Researcher: The target is 5-formyltetrahydrofolate cyclo-ligase from Oligoflexus: MHKATLRKQLLQKRLAMPESEWCDKSQKLVQQLLTWMKGQTFDHYILYRSFRREPSLEQLAALLPVQATYYPRIQGQSMDFYSSSGAFVTNRFGLEEPEPHPAHQLLTFSPKTLLIIPALAYDHRCFRLGYGGGFFDRFLAHHKVTTLGVCFEAFLVNELPTEPHDHPVQSVSTDSRFLTAPP

The starting minibinder is: MEFLRELDPRERRVFERRERRLQERRAALVAAGASREEIRAVDNAYGEMVMEFELLNAGLIDDEEFLNQD

In silico complex, binder last:
């Protein structure tokens, strides 16, 4: 099955999710994240604002230090990251992005940076199916960070189509379980 | 950008035409010694264009008028 067809099918399935189910499963996913994070120390957390029924991380964000929490903003073909201490604007597509104040920009990345990556689907090898713009792939090609993919359990599939340049994330959490990429 | 291979020929021609216009505007600003803020505005417009075509490809935007503006 081609990625384009799969993207459309999975997005339609996700958008059909009732609001109450979306809220309930988002809360369960945040509990999984909190359990996984116990006993770990990160300098910076990169989250996302939910777009089109992605799992909500609002309850996680409320428990993290504002000065250590960052969100992406698209800039050309790349992404910049800005602290949650600044203002957010909603773009014409409904995506919330931080205002690009240089004093709030995250400029250094390391394995002590946690990057939480939403996707339409993950597979059991921790490969993702996104929208095809390649923003995370381009960022990850140049930076070593700790990666954690998130999706609802219903969007964890057996095997996604992949290409030679696709890279899995290190781990995936759903609302039901946690997976680590094979060595 | 993986979605570019998934666009139909008309969608791809519209993308390529808009991309060229933004690239030309950026080059003109650079040649004129424009500020970083002015160049960032063009780069922001490019990112929004990429997102718009991603959403079109995913079926979230179905706007024939959008494609006909070029």
């Amino acid at each position: 099955m081609h990625k384009a067809t799969l993207r459309k099918q999975l997005l339609q399935k996700r958008l059909a999710m009732p609001e109450s189910e979306w809220c309930d499963k988002s809360q369960k996913l945040v509990q999984q994240l909190l359990t996984w994070m116990k006993g770990q120390t990160f300098d910076h957390y990169i989250l996302y604002r939910s777009f089109r029924r992605e799992p909500s991380l609002e309850q996680l964000a409320a428990l993290l230090p504002v000065q250590a929490t960052y969100y992406p903003r698209i800039q050309g073909q790349s992404m910049d990251f800005y602290s949650s201490s600044g203002a957010f604007v909603t773009n014409r597509f409904g995506l919330e992005e931080p205002e690009p104040h240089p004093a709030h920009q995250l400029l250094t990345f390391s394995p002590k940076t946690l990057l939480i990556i939403p996707a339409l689907a993950y597979d059991h090898r921790c490969f993702r199916l996104g929208y095809g713009g390649g923003f995370f792939d381009r960022f990850l090609a140049h930076h070593k960070v700790t990666t954690l993919g998130v999706c609802f359990e219903a969007f964890l599939v057996n095997e996604l189509p992949t290409e030679p340049h696709d890279h899995p994330v290190q781990s995936v959490s759903t609302d039901s379980r946690f997976l680590t990429a094979p060595p | 950008m993986e979605f570019l291979r998934e666009l139909d020929p008309r969608e791809r021609r519209v993308f390529e035409r808009r991309e060229r216009r933004l690239q030309e505007r950026r080059a003109a600003l650079v040649a004129a010694g424009a500020s970083r803020e002015e160049i960032r505005a063009v780069d922001n417009a490019y990112g929004e264009m990429v997102m718009e075509f991603e959403l079109l490809n995913a079926g979230l935007i179905d706007d024939e008028e959008f494609l006909n503006q070029d």

Modeller: All the structures and outcomes here are computed predictions that no experiment has verified.

Researcher: What does N44->S do in the binder's third helix?

Modeller: It is predicted to boost binding. Serine keeps asparagine's hydrogen bond to target Q75, and binder R40 now rests against target P100. The shorter polar side chain may let the helix settle more comfortably. This mutant becomes the baseline.

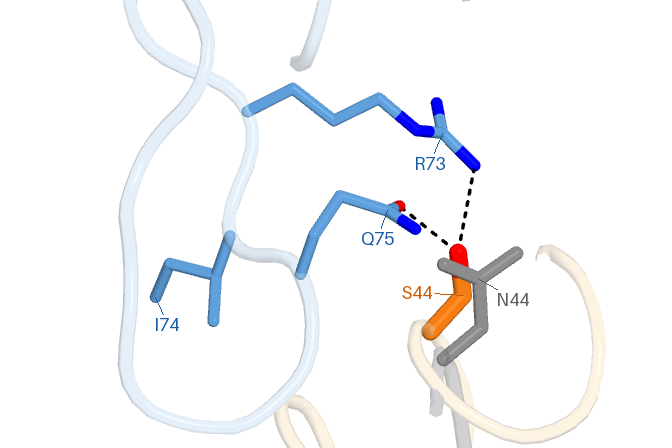
N44->S beside target R73, I74 and Q75, with the old side chain gray, the new one orange and target residues blue. In every panel, a dashed line is a polar contact in that particular model; a bond that most other predictions lack is treated as absent in the text.

Researcher: And N57->Q, further along that helix?

Modeller: That is a predicted loss, so N57 stays. Either amide only grazes target K8, and the contacts don't explain the difference.

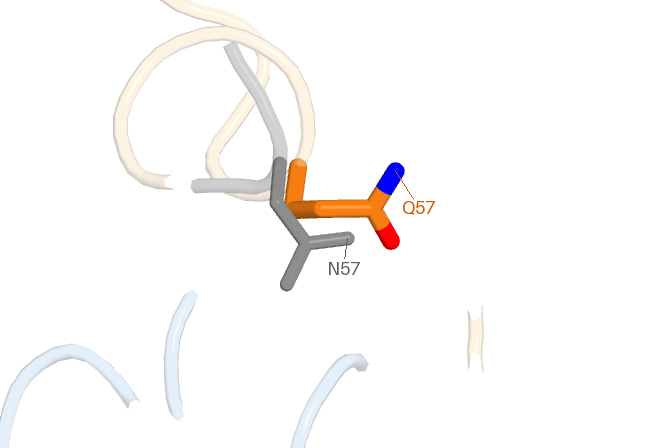
N57->Q, with no target residue near enough to draw.

Researcher: What about E6->R in the first helix?

Modeller: It is predicted to be severely damaging. Binder E6 lies against target A4 and forms a salt bridge with target R7, whereas the mutant cannot be placed reliably on the target. Putting a positive charge beside R7 probably turns attraction into repulsion. The baseline stands.

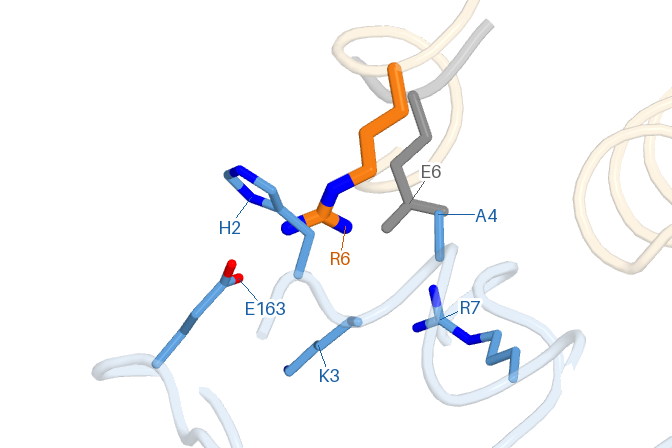
E6->R with target H2, K3, A4, R7 and E163.

Researcher: How does R40->A/E54->Q fare, both in the third helix?

Modeller: This mutant is expected to be a stronger binder and becomes the baseline. Binder A40 keeps the backbone hydrogen bond to target Q75 but gives up P100. Binder Q54 still leans on target Y131, without glutamate's packing and backbone hydrogen bond at G133. Lost contacts don't explain a gain. Removing a charge beside an aromatic ring might help, but neither substitution can be credited alone.

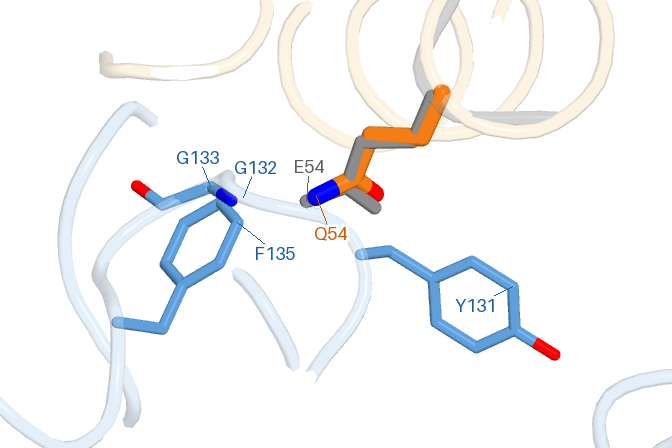
E54->Q with target Y131, G132, G133 and F135.

Researcher: What happens with Y46->L/L55->E in the same helix?

Modeller: Binding is predicted to diminish sharply, and neither is kept. Binder L46 still touches target G76 but loses tyrosine's packing and hydrogen bond with Q77. Binder L55 sat against target F51 and F93; glutamate leaves F51 and forms a salt bridge with R52. Despite some new contacts elsewhere, binder A40 and S44 lose their hydrogen bonds to the target's R73–Q75 strand. A charge may suit the aromatic patch poorly, though the other substitution could matter as much.

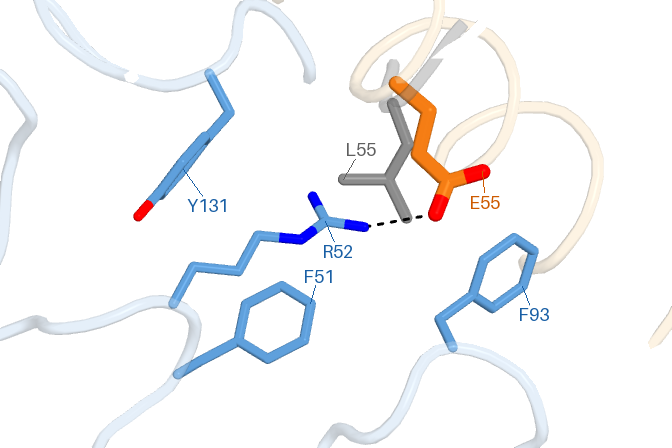
L55->E with target F51, R52, F93 and Y131.

Researcher: And E48->Y/Q54->D?

Modeller: That is a large predicted loss, leaving the baseline unchanged. Binder Y48 trades contact with target N91 and a salt bridge with R92 for packing on I74 and E97, plus a hydrogen bond to E97. Binder D54 keeps Y131 and hydrogen-bonds to the backbone of target G132 and G133. Meanwhile, binder M1, E2 and F3 lose contacts with those glycines, so aspartate may be competing with the binder's own N-terminus.

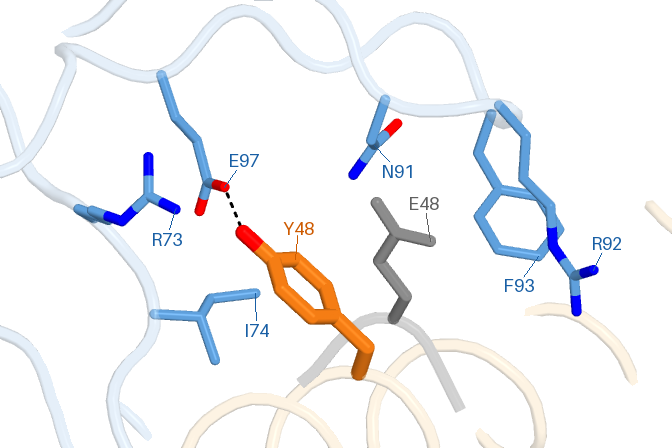
E48->Y with target R73, I74, N91, R92, F93 and E97.

Researcher: What about E6->Q/R36->G, in the first and third helices?

Modeller: The pair is expected to make a far weaker binder and is dropped. No dependable bound arrangement emerges. Glutamine cannot form the salt bridge with target R7, which fits the idea, suggested by E6->R, that this position needs a negative charge. Binder R36 only brushed target P102, but glycine could also destabilize its helix.

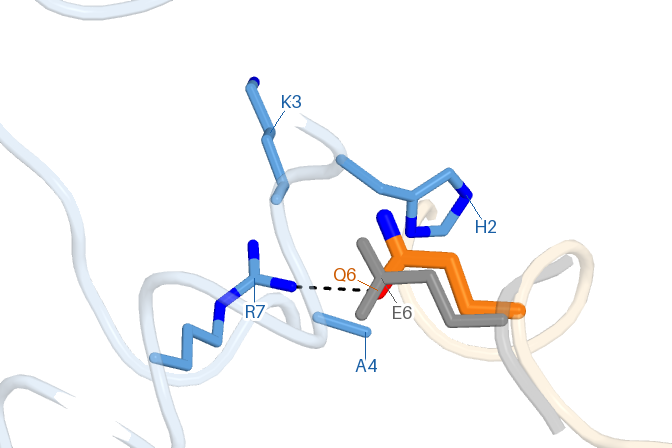
E6->Q with target H2, K3, A4 and R7.

Researcher: How about D43->S/L55->F in the third helix?

Modeller: It is predicted to be very damaging, so the baseline holds. Binder S43 keeps the backbone hydrogen bond with target G76 but no longer packs against Q75. Binder F55 retains target F51 and F93 and reaches Y131 too. Around it, binder M51 shifts from target L95 to I74, and binder S44 loses target R73. The larger ring may disturb a close fit, although its effect can't be separated from the serine's.

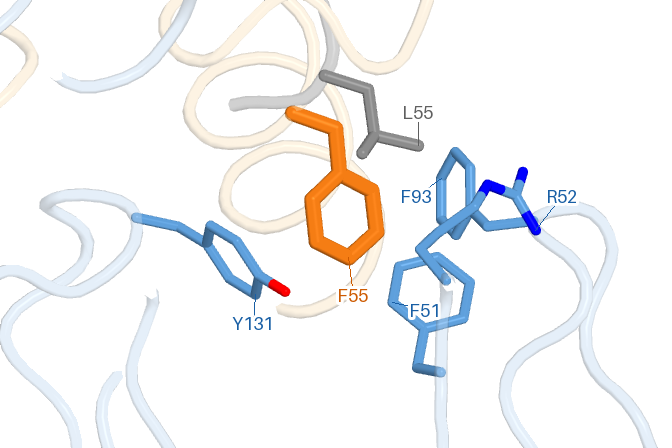
L55->F with target F51, R52, F93 and Y131.

Researcher: What does E2->L/E19->A/S44->T do, spread over the first three helices?

Modeller: It is predicted to diminish binding greatly, and none of it carries forward. Binder E2 had salt bridges with target K3 and R7 and a backbone hydrogen bond with G132, despite acidic E163 and D166 nearby. Leucine loses these and lies against target D137 and H165. Binder A19 gives up a faint touch on target Q77, while binder T44 preserves the hydrogen bonds to target R73 and Q75. Losing the N-terminal charge pairing seems the likeliest cause, though it isn't isolated.

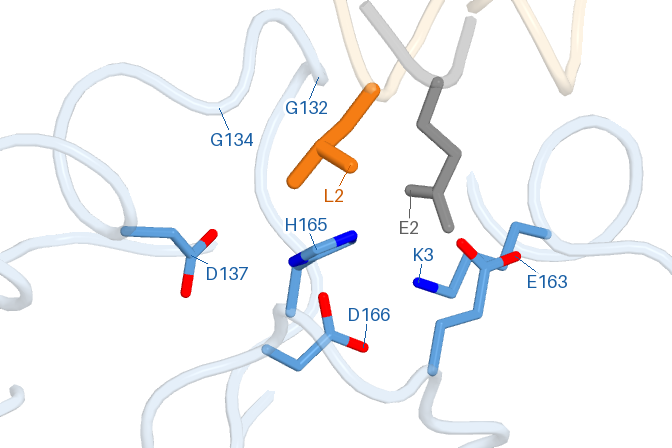
E2->L with target K3, G132, G134, D137, E163, H165 and D166.

Researcher: And R5->E/E11->Q/E16->Y, in the first two helices?

Modeller: Together they are predicted to be advantageous, giving a new baseline. Binder position 5 loses its salt bridge with target E163, and positions 11 and 16 make no lasting target contact before or after. Binder D43 gains packing against target G76. That hardly accounts for the result, which might reflect changes within the binder itself.

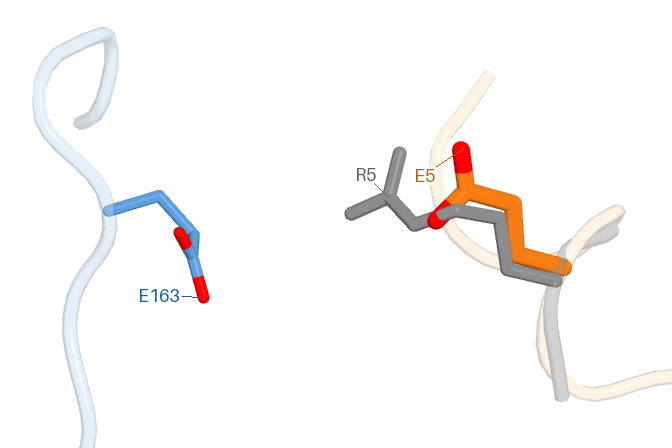
R5->E with target E163.

Researcher: What about E52->D in the third helix?

Modeller: The mutant is expected to be a much weaker binder, so E52 stays. Aspartate retains both the salt bridge with target R92 and the packing against F93, but neighboring binder M51 loses target F51. Reaching the same partners with a shorter side chain may pull the helix out of position.

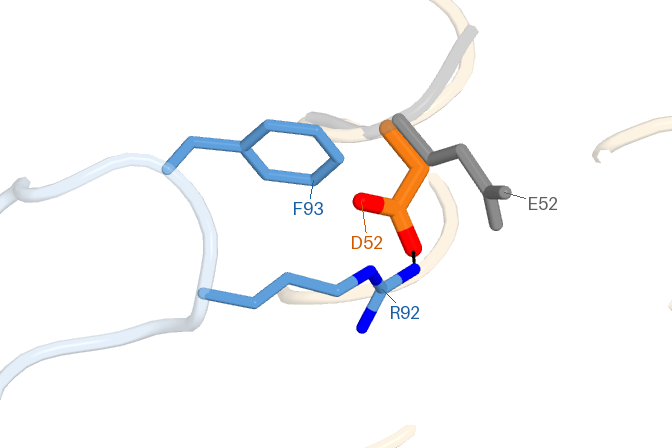
E52->D with target R92 and F93.

Researcher: How does Q69->R fare in the fourth helix?

Modeller: It is predicted to be tolerated, with little change, and the baseline remains. Binder Q69 barely reaches target R92, and arginine puts a like charge near it. A side chain at the end of the chain can probably move enough to soften that repulsion.

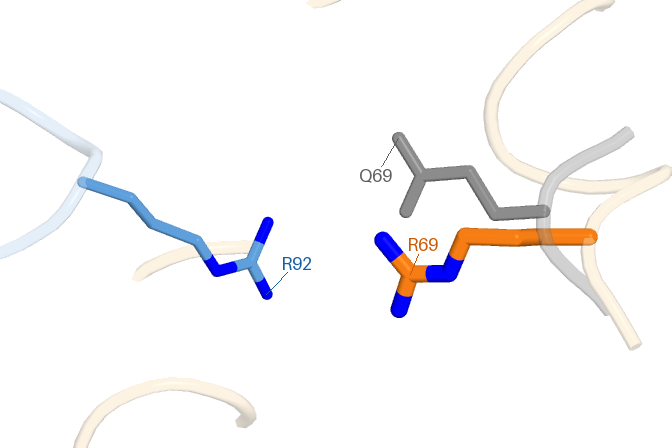
Q69->R with target R92.

Researcher: And F66->A in that helix?

Modeller: Predicted binding is about the same, and the substitution isn't adopted. Neither side chain has a persistent target contact. Binder I61 loses its packing against target F93, apparently at little cost.

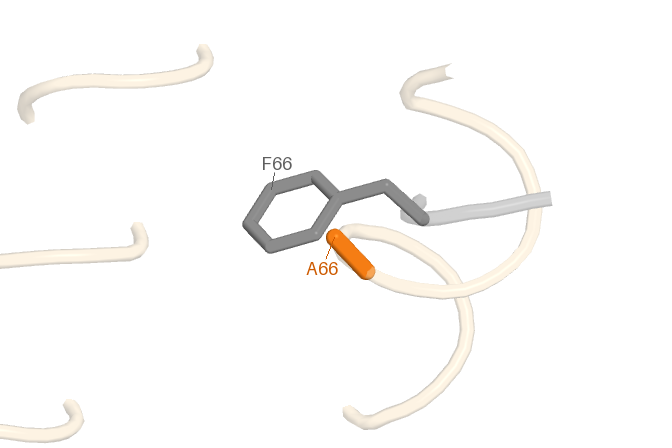
F66->A, with no target residue close enough to show.

Researcher: What happens with V50->W/L60->F, in the third helix and the loop after it?

Modeller: A steep loss is predicted, so both are discarded. Binder W50 keeps target F135 and adds Q77. Binder F60 keeps target L11 but exchanges R52 for L15. Farther away, binder E2 and A40 lose their backbone hydrogen bonds to target G132 and Q75. The added bulk may lever the binder away from those anchors, though either ring could be responsible.

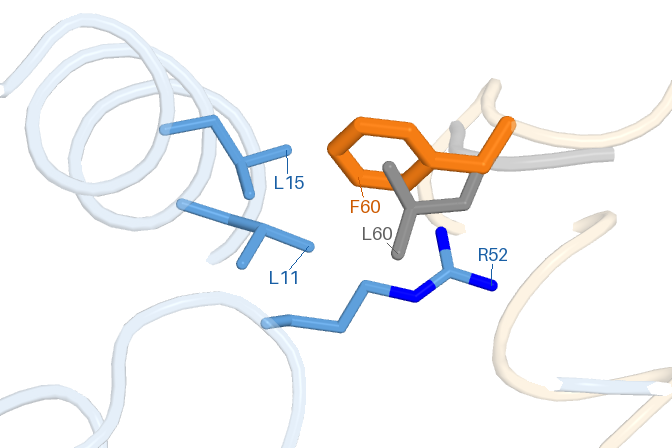
L60->F with target L11, L15 and R52.

Researcher: And M1->I/Q54->F, at the N-terminus and in the third helix?

Modeller: This pair is predicted to be highly damaging and isn't kept. Binder M1 lay against target G133, while branched isoleucine only skims G132 and G133. Binder F54 contacts target Y131 as glutamine did, but binder A58 loses that tyrosine and binder R36 loses target P102. A poorer N-terminal fit or crowding around Y131 could each contribute.

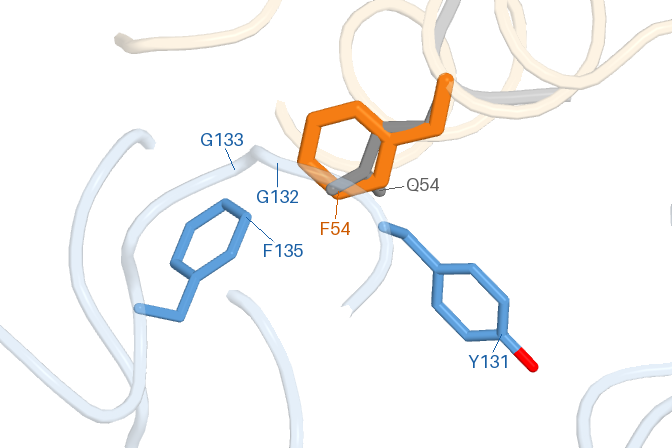
Q54->F with target Y131, G132, G133 and F135.

Researcher: What about E48->D in the third helix?

Modeller: It is predicted to be roughly neutral, and the baseline keeps E48. Aspartate loses the salt bridge with target R92 and stays near the like-charged target E97. That bridge therefore looks dispensable, perhaps because binder E52 also pairs with R92.

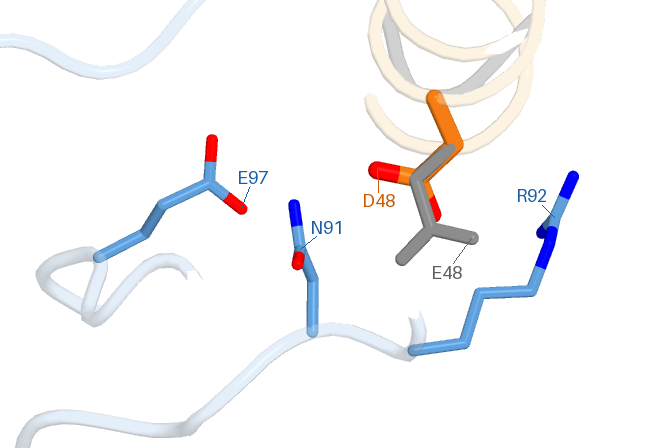
E48->D with target N91, R92 and E97.

Researcher: Which design comes out best overall?

Modeller: It carries R5->E/E11->Q/E16->Y/R40->A/N44->S/E54->Q. It is expected to be a much stronger binder than the starting design, and its interface is modelled with confidence. Its sequence is: MEFLEELDPRQRRVFYRRERRLQERRAALVAAGASREEIAAVDSAYGEMVMEFQLLNAGLIDDEEFLNQD

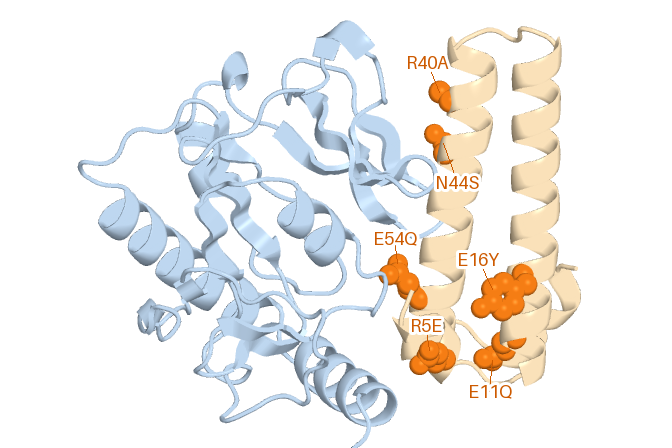
The final complex, with the target pale blue, the binder pale orange and side chains that differ from the start as orange spheres.

Researcher: What does this target want from a binder?

Modeller: The predictions favor an acidic first helix, with binder E6 paired to target R7 and binder E2 to target K3. The backbone of binder residues 2 and 3 hydrogen-bonds to target G132.

The third helix carries most of the interface. Along the target's R73–Q77 stretch, the favored design has a small polar side chain at binder position 44, supported by backbone hydrogen bonds from A40 and D43 and packing from Y46. Moderately sized hydrophobic side chains at binder positions 50, 51, 55 and 60 cover target F135, F51, F93, L95 and L11, while binder Q54 and A58 meet target Y131. Position 52 favors glutamate's full reach to target R92, whereas positions 48, 66 and 69 appear more forgiving.

The predictions argue against removing the first helix's negative charges or shortening E52. They also caution against a charge at 55 or large rings at 50, 54, 55 and 60, although those all came with other substitutions. New contacts are a poor guide when they come at the expense of existing anchors.